A binding site built from helices poses a mixed chemical problem: oily side chains lie beside charged and polar ones, so a partner has to cover the former without stranding the latter. Here the target was an HPt domain-containing protein from [Limnothrix rosea] IAM M-220, and the binder was a nanobody. All structures and binding effects came from computed models of the interface, and none was measured.

Target sequence: MNLVDFEKLDKLCGGDDKFCQEVFTTFVKVIPTYFNCLQMSLLEENSEDVLVISCQLRASAKRCCVDEVVKQCLILEKQIEANDLKGARETLERIREVLRRIQDEYPPNVSFLLS

Starting nanobody: QVQLVESGGGLVQVGGSLRLSCVVSGSRFPYGIMGWYRQAPGKRREMVADIELFEISFYAGSVKGRFTISRDNAKKTSYLQMNNVKPEDTGVYYCRLDGDDAYWGQGTQVTVSS

Predicted starting complex, target first:
Amino acid sequence: MNLVDFEKLDKLCGGDDKFCQEVFTTFVKVIPTYFNCLQMSLLEENSEDVLVISCQLRASAKRCCVDEVVKQCLILEKQIEANDLKGARETLERIREVLRRIQDEYPPNVSFLLS
Amino acid sequence: QVQLVESGGGLVQVGGSLRLSCVVSGSRFPYGIMGWYRQAPGKRREMVADIELFEISFYAGSVKGRFTISRDNAKKTSYLQMNNVKPEDTGVYYCRLDGDDAYWGQGTQVTVSS
Repeated sequence: MNLVDFEKLDKLCGGDDKFCQEVFTTFVKVIPTYFNCLQMSLLEENSEDVLVISCQLRASAKRCCVDEVVKQCLILEKQIEANDLKGARETLERIREVLRRIQDEYPPNVSFLLS
Repeated sequence: QVQLVESGGGLVQVGGSLRLSCVVSGSRFPYGIMGWYRQAPGKRREMVADIELFEISFYAGSVKGRFTISRDNAKKTSYLQMNNVKPEDTGVYYCRLDGDDAYWGQGTQVTVSS
């Protein structure tokens, strides 16, 4: 089962394989930065920062066609808006698991272009 | 209600420079991907540049090295610095915010004259 819809990604990039690869590789490289900032913001109970970082991660994941990350970020944002911190911590751990799997399956130094 | 307002368009000579600005208002969380697109007469709208948090940016090949996108999150503003402009850069420039949905500005005209 693929976490990334590469056919959709290629279509959104207009068939420019080099651009698609750059966008996706960059996303994988910045995963630790996004997650670390998100985790710290939640630990500090800084709800606005959690929402800002989650919205950005969701937009980046949507562009990279990583639908599971998009889904989990939406759940997290709703939980934060409802002050459900326990739920938010559980969703953050789900996000960690999905991001780790992406890093493992798609290392940033390997091409993922369709052939 | 989210609104994006572009400014800074106008007439610029070949080889010259121009800076476009886009201010986002009304967004609950306006920190998605900020971008610039352009449309020449008779052509489809095309991506020019975009920028994420942490200053991660991407450029169309035709503008790489000449244009620079930046953002000021405190001002909810993105900027497109256009240097060494060419006649092919003529068109209407639209800013875009990609968050929950995609939002577009009204466009600002850039005309490159020789």

Numbering runs sequentially along each chain, without an antibody scheme. Every substitution was in the nanobody, and each variant was made from the running best and compared with it. Residues belong to the nanobody unless marked as the target's.

## Variant 1: F58R

F58R was predicted to bind far more loosely than the starting design. F58, in the CDR2 loop, had rested against target F19, E22, V23, T26 and R63, and with arginine there the complex could not be modelled reliably. Arginine presumably covered this partly oily patch poorly while bringing positive charge close to target R63.

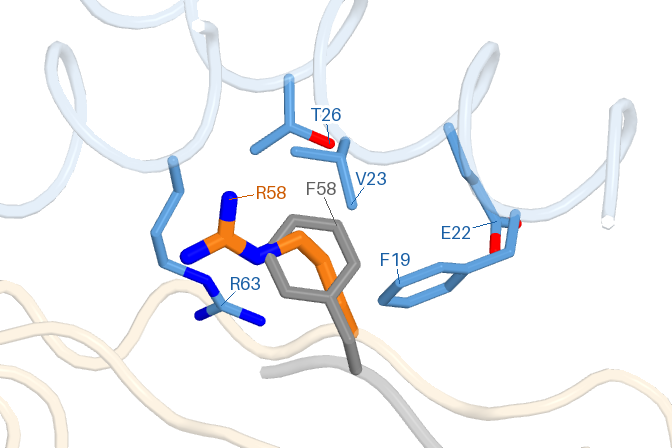
F58R beside target F19, E22, V23, T26 and R63, with the old side chain gray, the new one orange and target residues blue. These views use one predicted model apiece and draw its polar contacts as dashes; the text goes by what most predictions agree on, which may be fewer bonds.

## Variant 2: G99L

For G99L, the predicted consequence was a gain in binding, and it became the running best. In CDR3, glycine had grazed target R58 and K62, whereas leucine grazed target C55 and R58. Such light contacts explain little, though leucine may have added nonpolar cover or restrained a flexible loop.

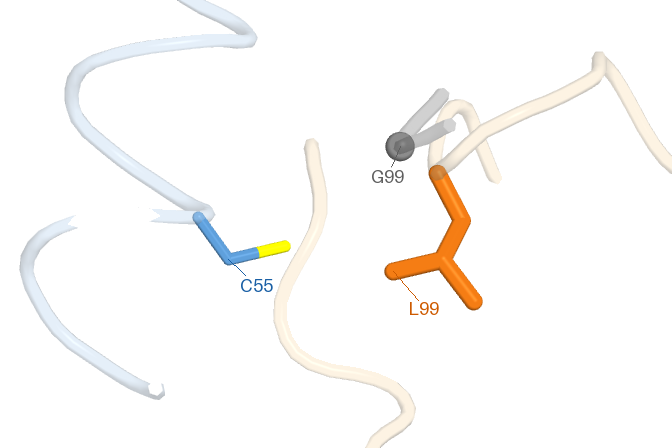
G99L near target C55.

## Variant 3: F29H+F54G

With F29H+F54G, the target was expected to be held much more weakly. F29 in CDR1 had lain against target E48, L51 and V52, and F54 in CDR2 against target T33, Y34 and C37. No dependable binding arrangement emerged. One ring had become more polar and the other had vanished, and either could have been responsible.

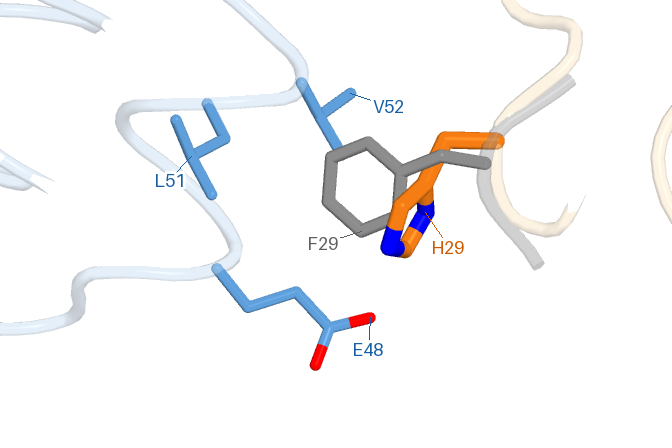
F29H with target E48, L51 and V52.

## Variant 4: D100S

D100S was computed to disfavor complex formation. The CDR3 aspartate had formed a salt bridge with target R58. Serine hydrogen-bonded to that arginine and gained a backbone hydrogen bond with target K62, but these neutral interactions apparently could not replace the attraction between opposite charges.

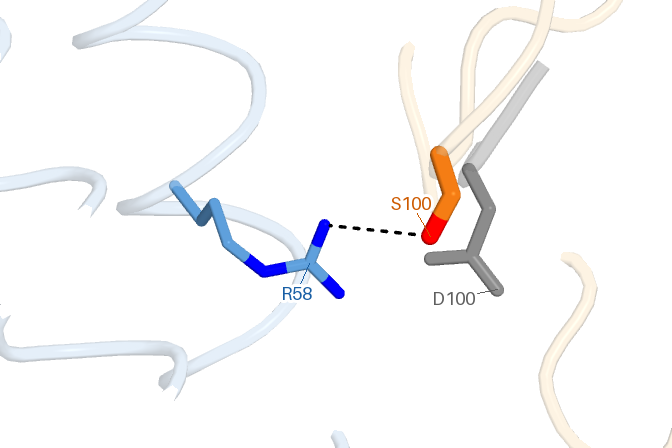
D100S beside target R58.

## Variant 5: P30D+L53M+E55D

P30D+L53M+E55D was predicted to bind more tightly and became the running best, with G99L retained. In CDR1, P30 had made no consistent contact, whereas D30 met target V52 and formed a backbone hydrogen bond with target Q56. In CDR2, M53 kept leucine's packing and backbone bond with target Q56 and also reached target Y34, V52 and I53, as suits a long, flexible, nonpolar chain. Position 55 stayed unengaged.

Nearby, Y31 gained a hydrogen bond to target E48 and contact with target L51, while G32 gained a backbone bond with target Q56. Both loops seemed better seated, although no single substitution can take the credit.

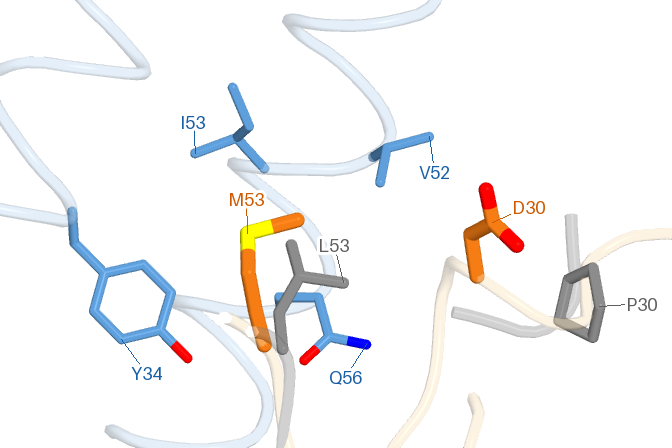
L53M and P30D with target Y34, V52, I53 and Q56.

## Variant 6: I33L+F54T+I56L

The computed effect of I33L+F54T+I56L was a large loss, with no trustworthy model of the complex. I33 in CDR1 had touched target A59, and I56 in CDR2 target V30. Leucine kept their oiliness but moved the branch point, while threonine removed the F54 ring from target T33, Y34 and C37. These effects could not be separated.

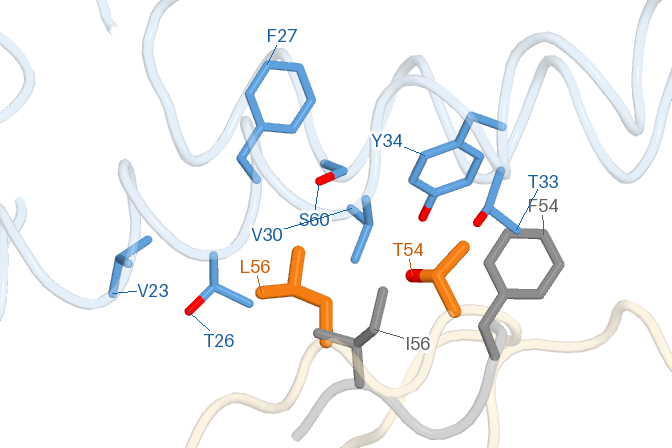
F54T and I56L near target residues including V30, T33 and Y34.

## Variant 7: Y31L+M53K+F58Y

Adopting Y31L+M53K+F58Y was predicted to weaken binding greatly. L31 kept target V52 and C55 but lost target L51 and the hydrogen bond to target E48. K53 lost target Y34 and put a charge among oily neighbors. Y58, despite adding only a hydroxyl, lost target F19 and E22. Packing thinned at every substituted position, so the blame may have been shared.

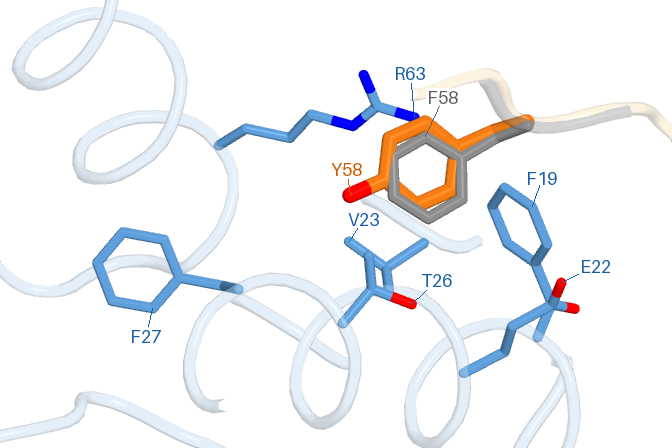
F58Y among target F19, E22, V23, T26, F27 and R63.

## Variant 8: G32P

G32P was expected to disfavor the complex strongly. Glycine's backbone hydrogen bond with target Q56 gave way to a glancing contact. Proline lacks an amide hydrogen and restricts the backbone, which plausibly reshaped CDR1: D30 lost its bond with target Q56, and Y31 lost target E48 and L51. A new Y31 backbone bond with target Q56 and F29 contacts with target L51 and V52 did not compensate.

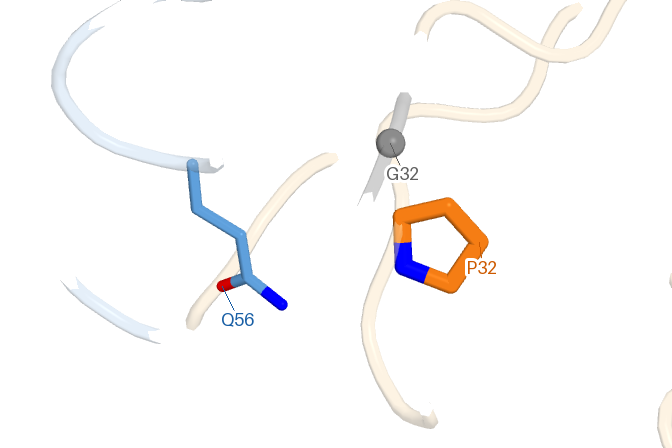
G32P beside target Q56.

## Variant 9: E52H+M53N+Y59I

E52H+M53N+Y59I, all in CDR2, gave a looser predicted complex than the running best. E52 had hydrogen-bonded to target Y34 and S60 and formed a salt bridge with target R63; histidine kept only the tyrosine as a partner. N53 retained just target Q56, and I59 lost a faint contact with target F19.

The nanobody shifted, pulling F54 off target T33 and Y34, and F58 off target F19. Fresh contacts with target D16, F19 and S60 apparently did not repay the lost charge pairing and packing.

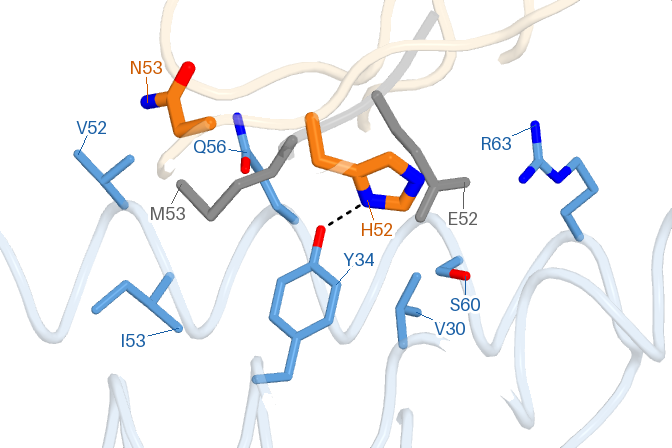
M53N and E52H with target residues including Y34, Q56, S60 and R63.

## Variant 10: G32E+I33M

G32E+I33M brought a large predicted loss, and the binder could not be placed with confidence. G32 had bonded through its backbone to target Q56, and I33 had sat against target A59. Longer side chains may have crowded this close approach, though neither substitution was tested alone.

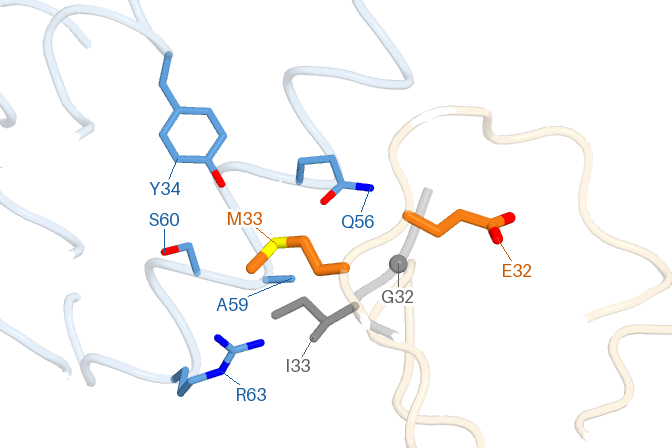
I33M and G32E near target residues including Q56, A59 and S60.

## Variant 11: Y31A+G32S+Y59F

With Y31A+G32S+Y59F, the modelled hold on the target was weaker. Alanine reached only target C55, giving up tyrosine's contacts with target E48, L51 and V52. S32 preserved the backbone bond with target Q56, and F59 brushed target F19 as before. The contacts pointed toward position 31 without isolating it.

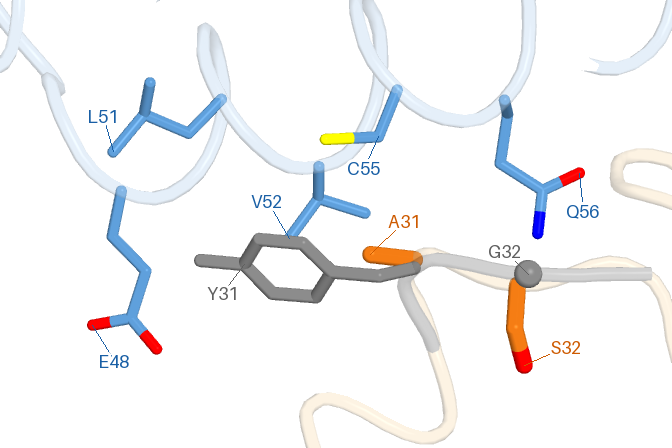
Y31A and G32S with target E48, L51, V52, C55 and Q56.

## Variant 12: D50Y

D50Y was predicted to work strongly against complex formation. The CDR2 aspartate had formed a salt bridge with target R63, whereas tyrosine hydrogen-bonded to it and lay against it. Elsewhere, F58 lost target F19, and Y31 and G32 lost their bonds with target E48 and Q56. The bulky ring seems to have both removed a charge pair and unsettled the wider fit.

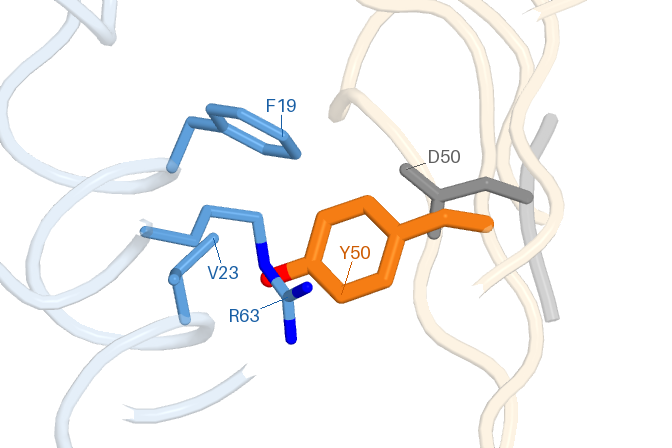
D50Y with target F19, V23 and R63.

## Variant 13: Y31S+Y59L

Y31S+Y59L was expected to bind more loosely than the running best. Serine lost tyrosine's contacts with target E48, L51, V52 and C55 and merely skimmed target Q56, with which D30 also lost its backbone bond. L59 still brushed target F19. A hydroxyl on so short a chain seemingly could not substitute for tyrosine's reach.

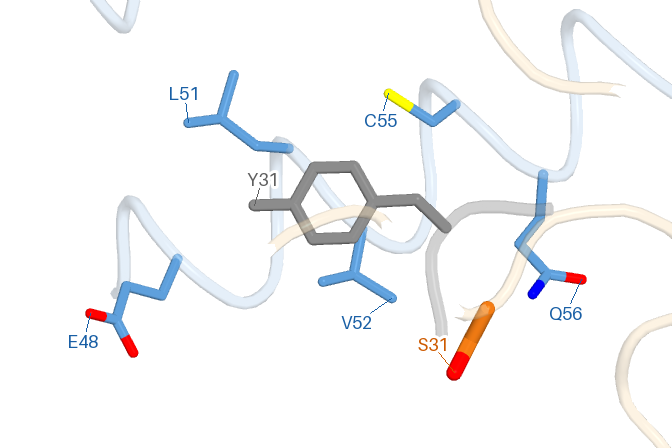
Y31S near target E48, L51, V52, C55 and Q56.

## Variant 14: Y31R+E52M+F58L

For Y31R+E52M+F58L, the expected consequence was a loss. R31 kept tyrosine's packing and formed a salt bridge with target E48, though D30 now lay near that like charge. M52 gave up glutamate's bonds with target Y34, S60 and R63, and L58 retained only target V23 and T26. New contacts of I33 with target S60 and A60 with target F19 did not make up the difference.

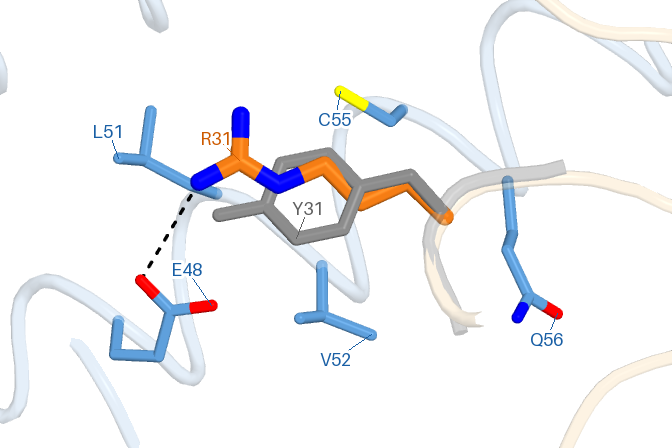
Y31R, from the combined variant, with target E48, L51, V52, C55 and Q56.

## Variant 15: Y31R

With Y31R alone, the target was predicted to be held about equally tightly, and tyrosine stayed. Arginine's long chain covered target L51, V52 and C55, while a salt bridge replaced the hydrogen bond to target E48. This suggests that position 31 needed reach and a polar tip more than a ring, and that the previous loss came from E52M, F58L or both.

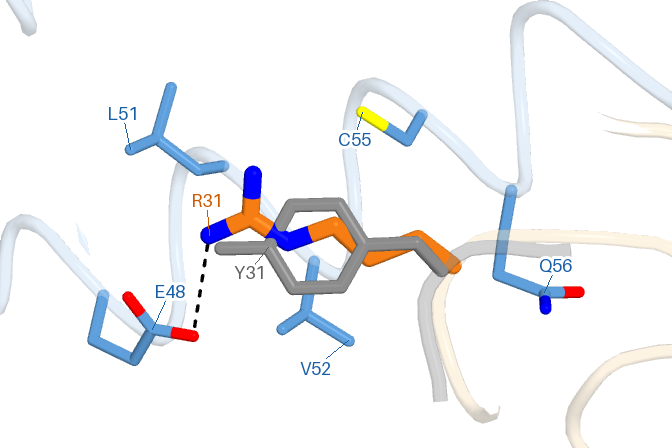
Y31R on its own with target E48, L51, V52, C55 and Q56.

## Variant 16: F54S

F54S was computed to disfavor binding severely, and no reliable complex was obtained. Small, polar serine could hardly cover target T33, Y34 and C37 as phenylalanine had. Removing this ring was enough by itself, so it may also account for the earlier losses involving F54G and F54T.

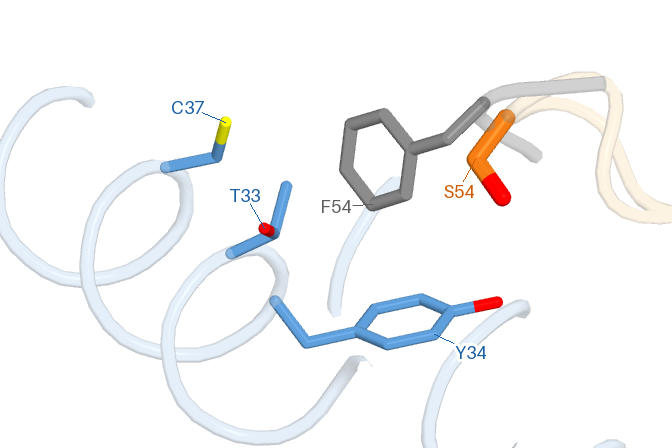
F54S, laid onto the earlier design's pose, with target T33, Y34 and C37.

## Variant 17: Y31V+F54I+D100A

Y31V+F54I+D100A was predicted to bind far more loosely, again without a credible binding arrangement. Valine shortened the reach toward target E48 and L51, isoleucine replaced the flat ring beside target Y34, and alanine removed the charge facing target R58. With all these changed together, it remained unclear whether an aliphatic residue could serve at position 54.

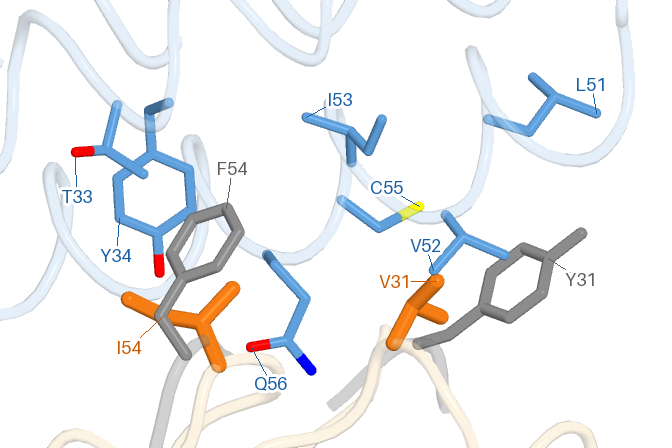
Y31V and F54I, laid onto the earlier design's pose, near target residues including T33, Y34, L51 and V52.

## Variant 18: R28I+M34I

R28I+M34I produced a predicted gain and became the running best. Neither CDR1 position touched the target consistently before or after, so the contacts do not explain it. An indirect effect on loop shape is possible.

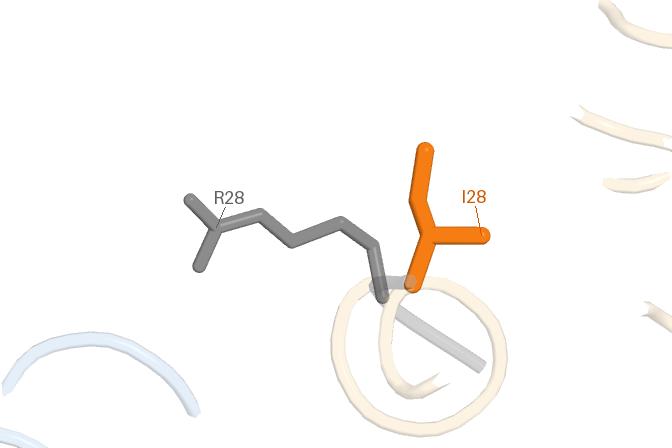
R28I, with no target residue close enough to be drawn.

## The best design and what the target wants

The best design carried R28I+P30D+M34I+L53M+E55D+G99L and was predicted to bind far better than the start. In its confidently modelled interface, L99 rested against target C55, framework M47 met target F19, and framework K64 formed a salt bridge with target E22. Y31 kept its packing but no longer showed the bond to target E48.

Final nanobody: QVQLVESGGGLVQVGGSLRLSCVVSGSIFDYGIIGWYRQAPGKRREMVADIEMFDISFYAGSVKGRFTISRDNAKKTSYLQMNNVKPEDTGVYYCRLDLDDAYWGQGTQVTVSS

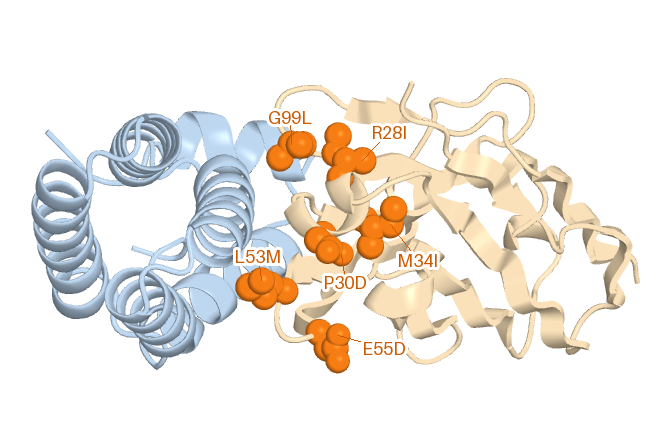
The whole final complex, with the target pale blue, the binder pale orange and side chains that differ from the start as orange spheres.

The predictions favor phenylalanine at 54, against target T33, Y34 and C37, and at 58, across target F19, V23 and T26. They favor acids facing the target's arginines: D50 and E52 at target R63, and D100 at target R58. Position 31 appears to need a long side chain with a polar tip, tyrosine or arginine, spanning target L51, V52 and C55. Leucine was preferred to glycine at 99, and methionine at 53 belonged to a favored combination, as did D30, whose backbone joined those of G32 and M53 in bonding with target Q56.

The predictions argue against shrinking the side chains at 31 and 54, placing arginine at 58, putting proline at 32, or trading the salt bridges to target R58 and R63 for neutral hydrogen bonds.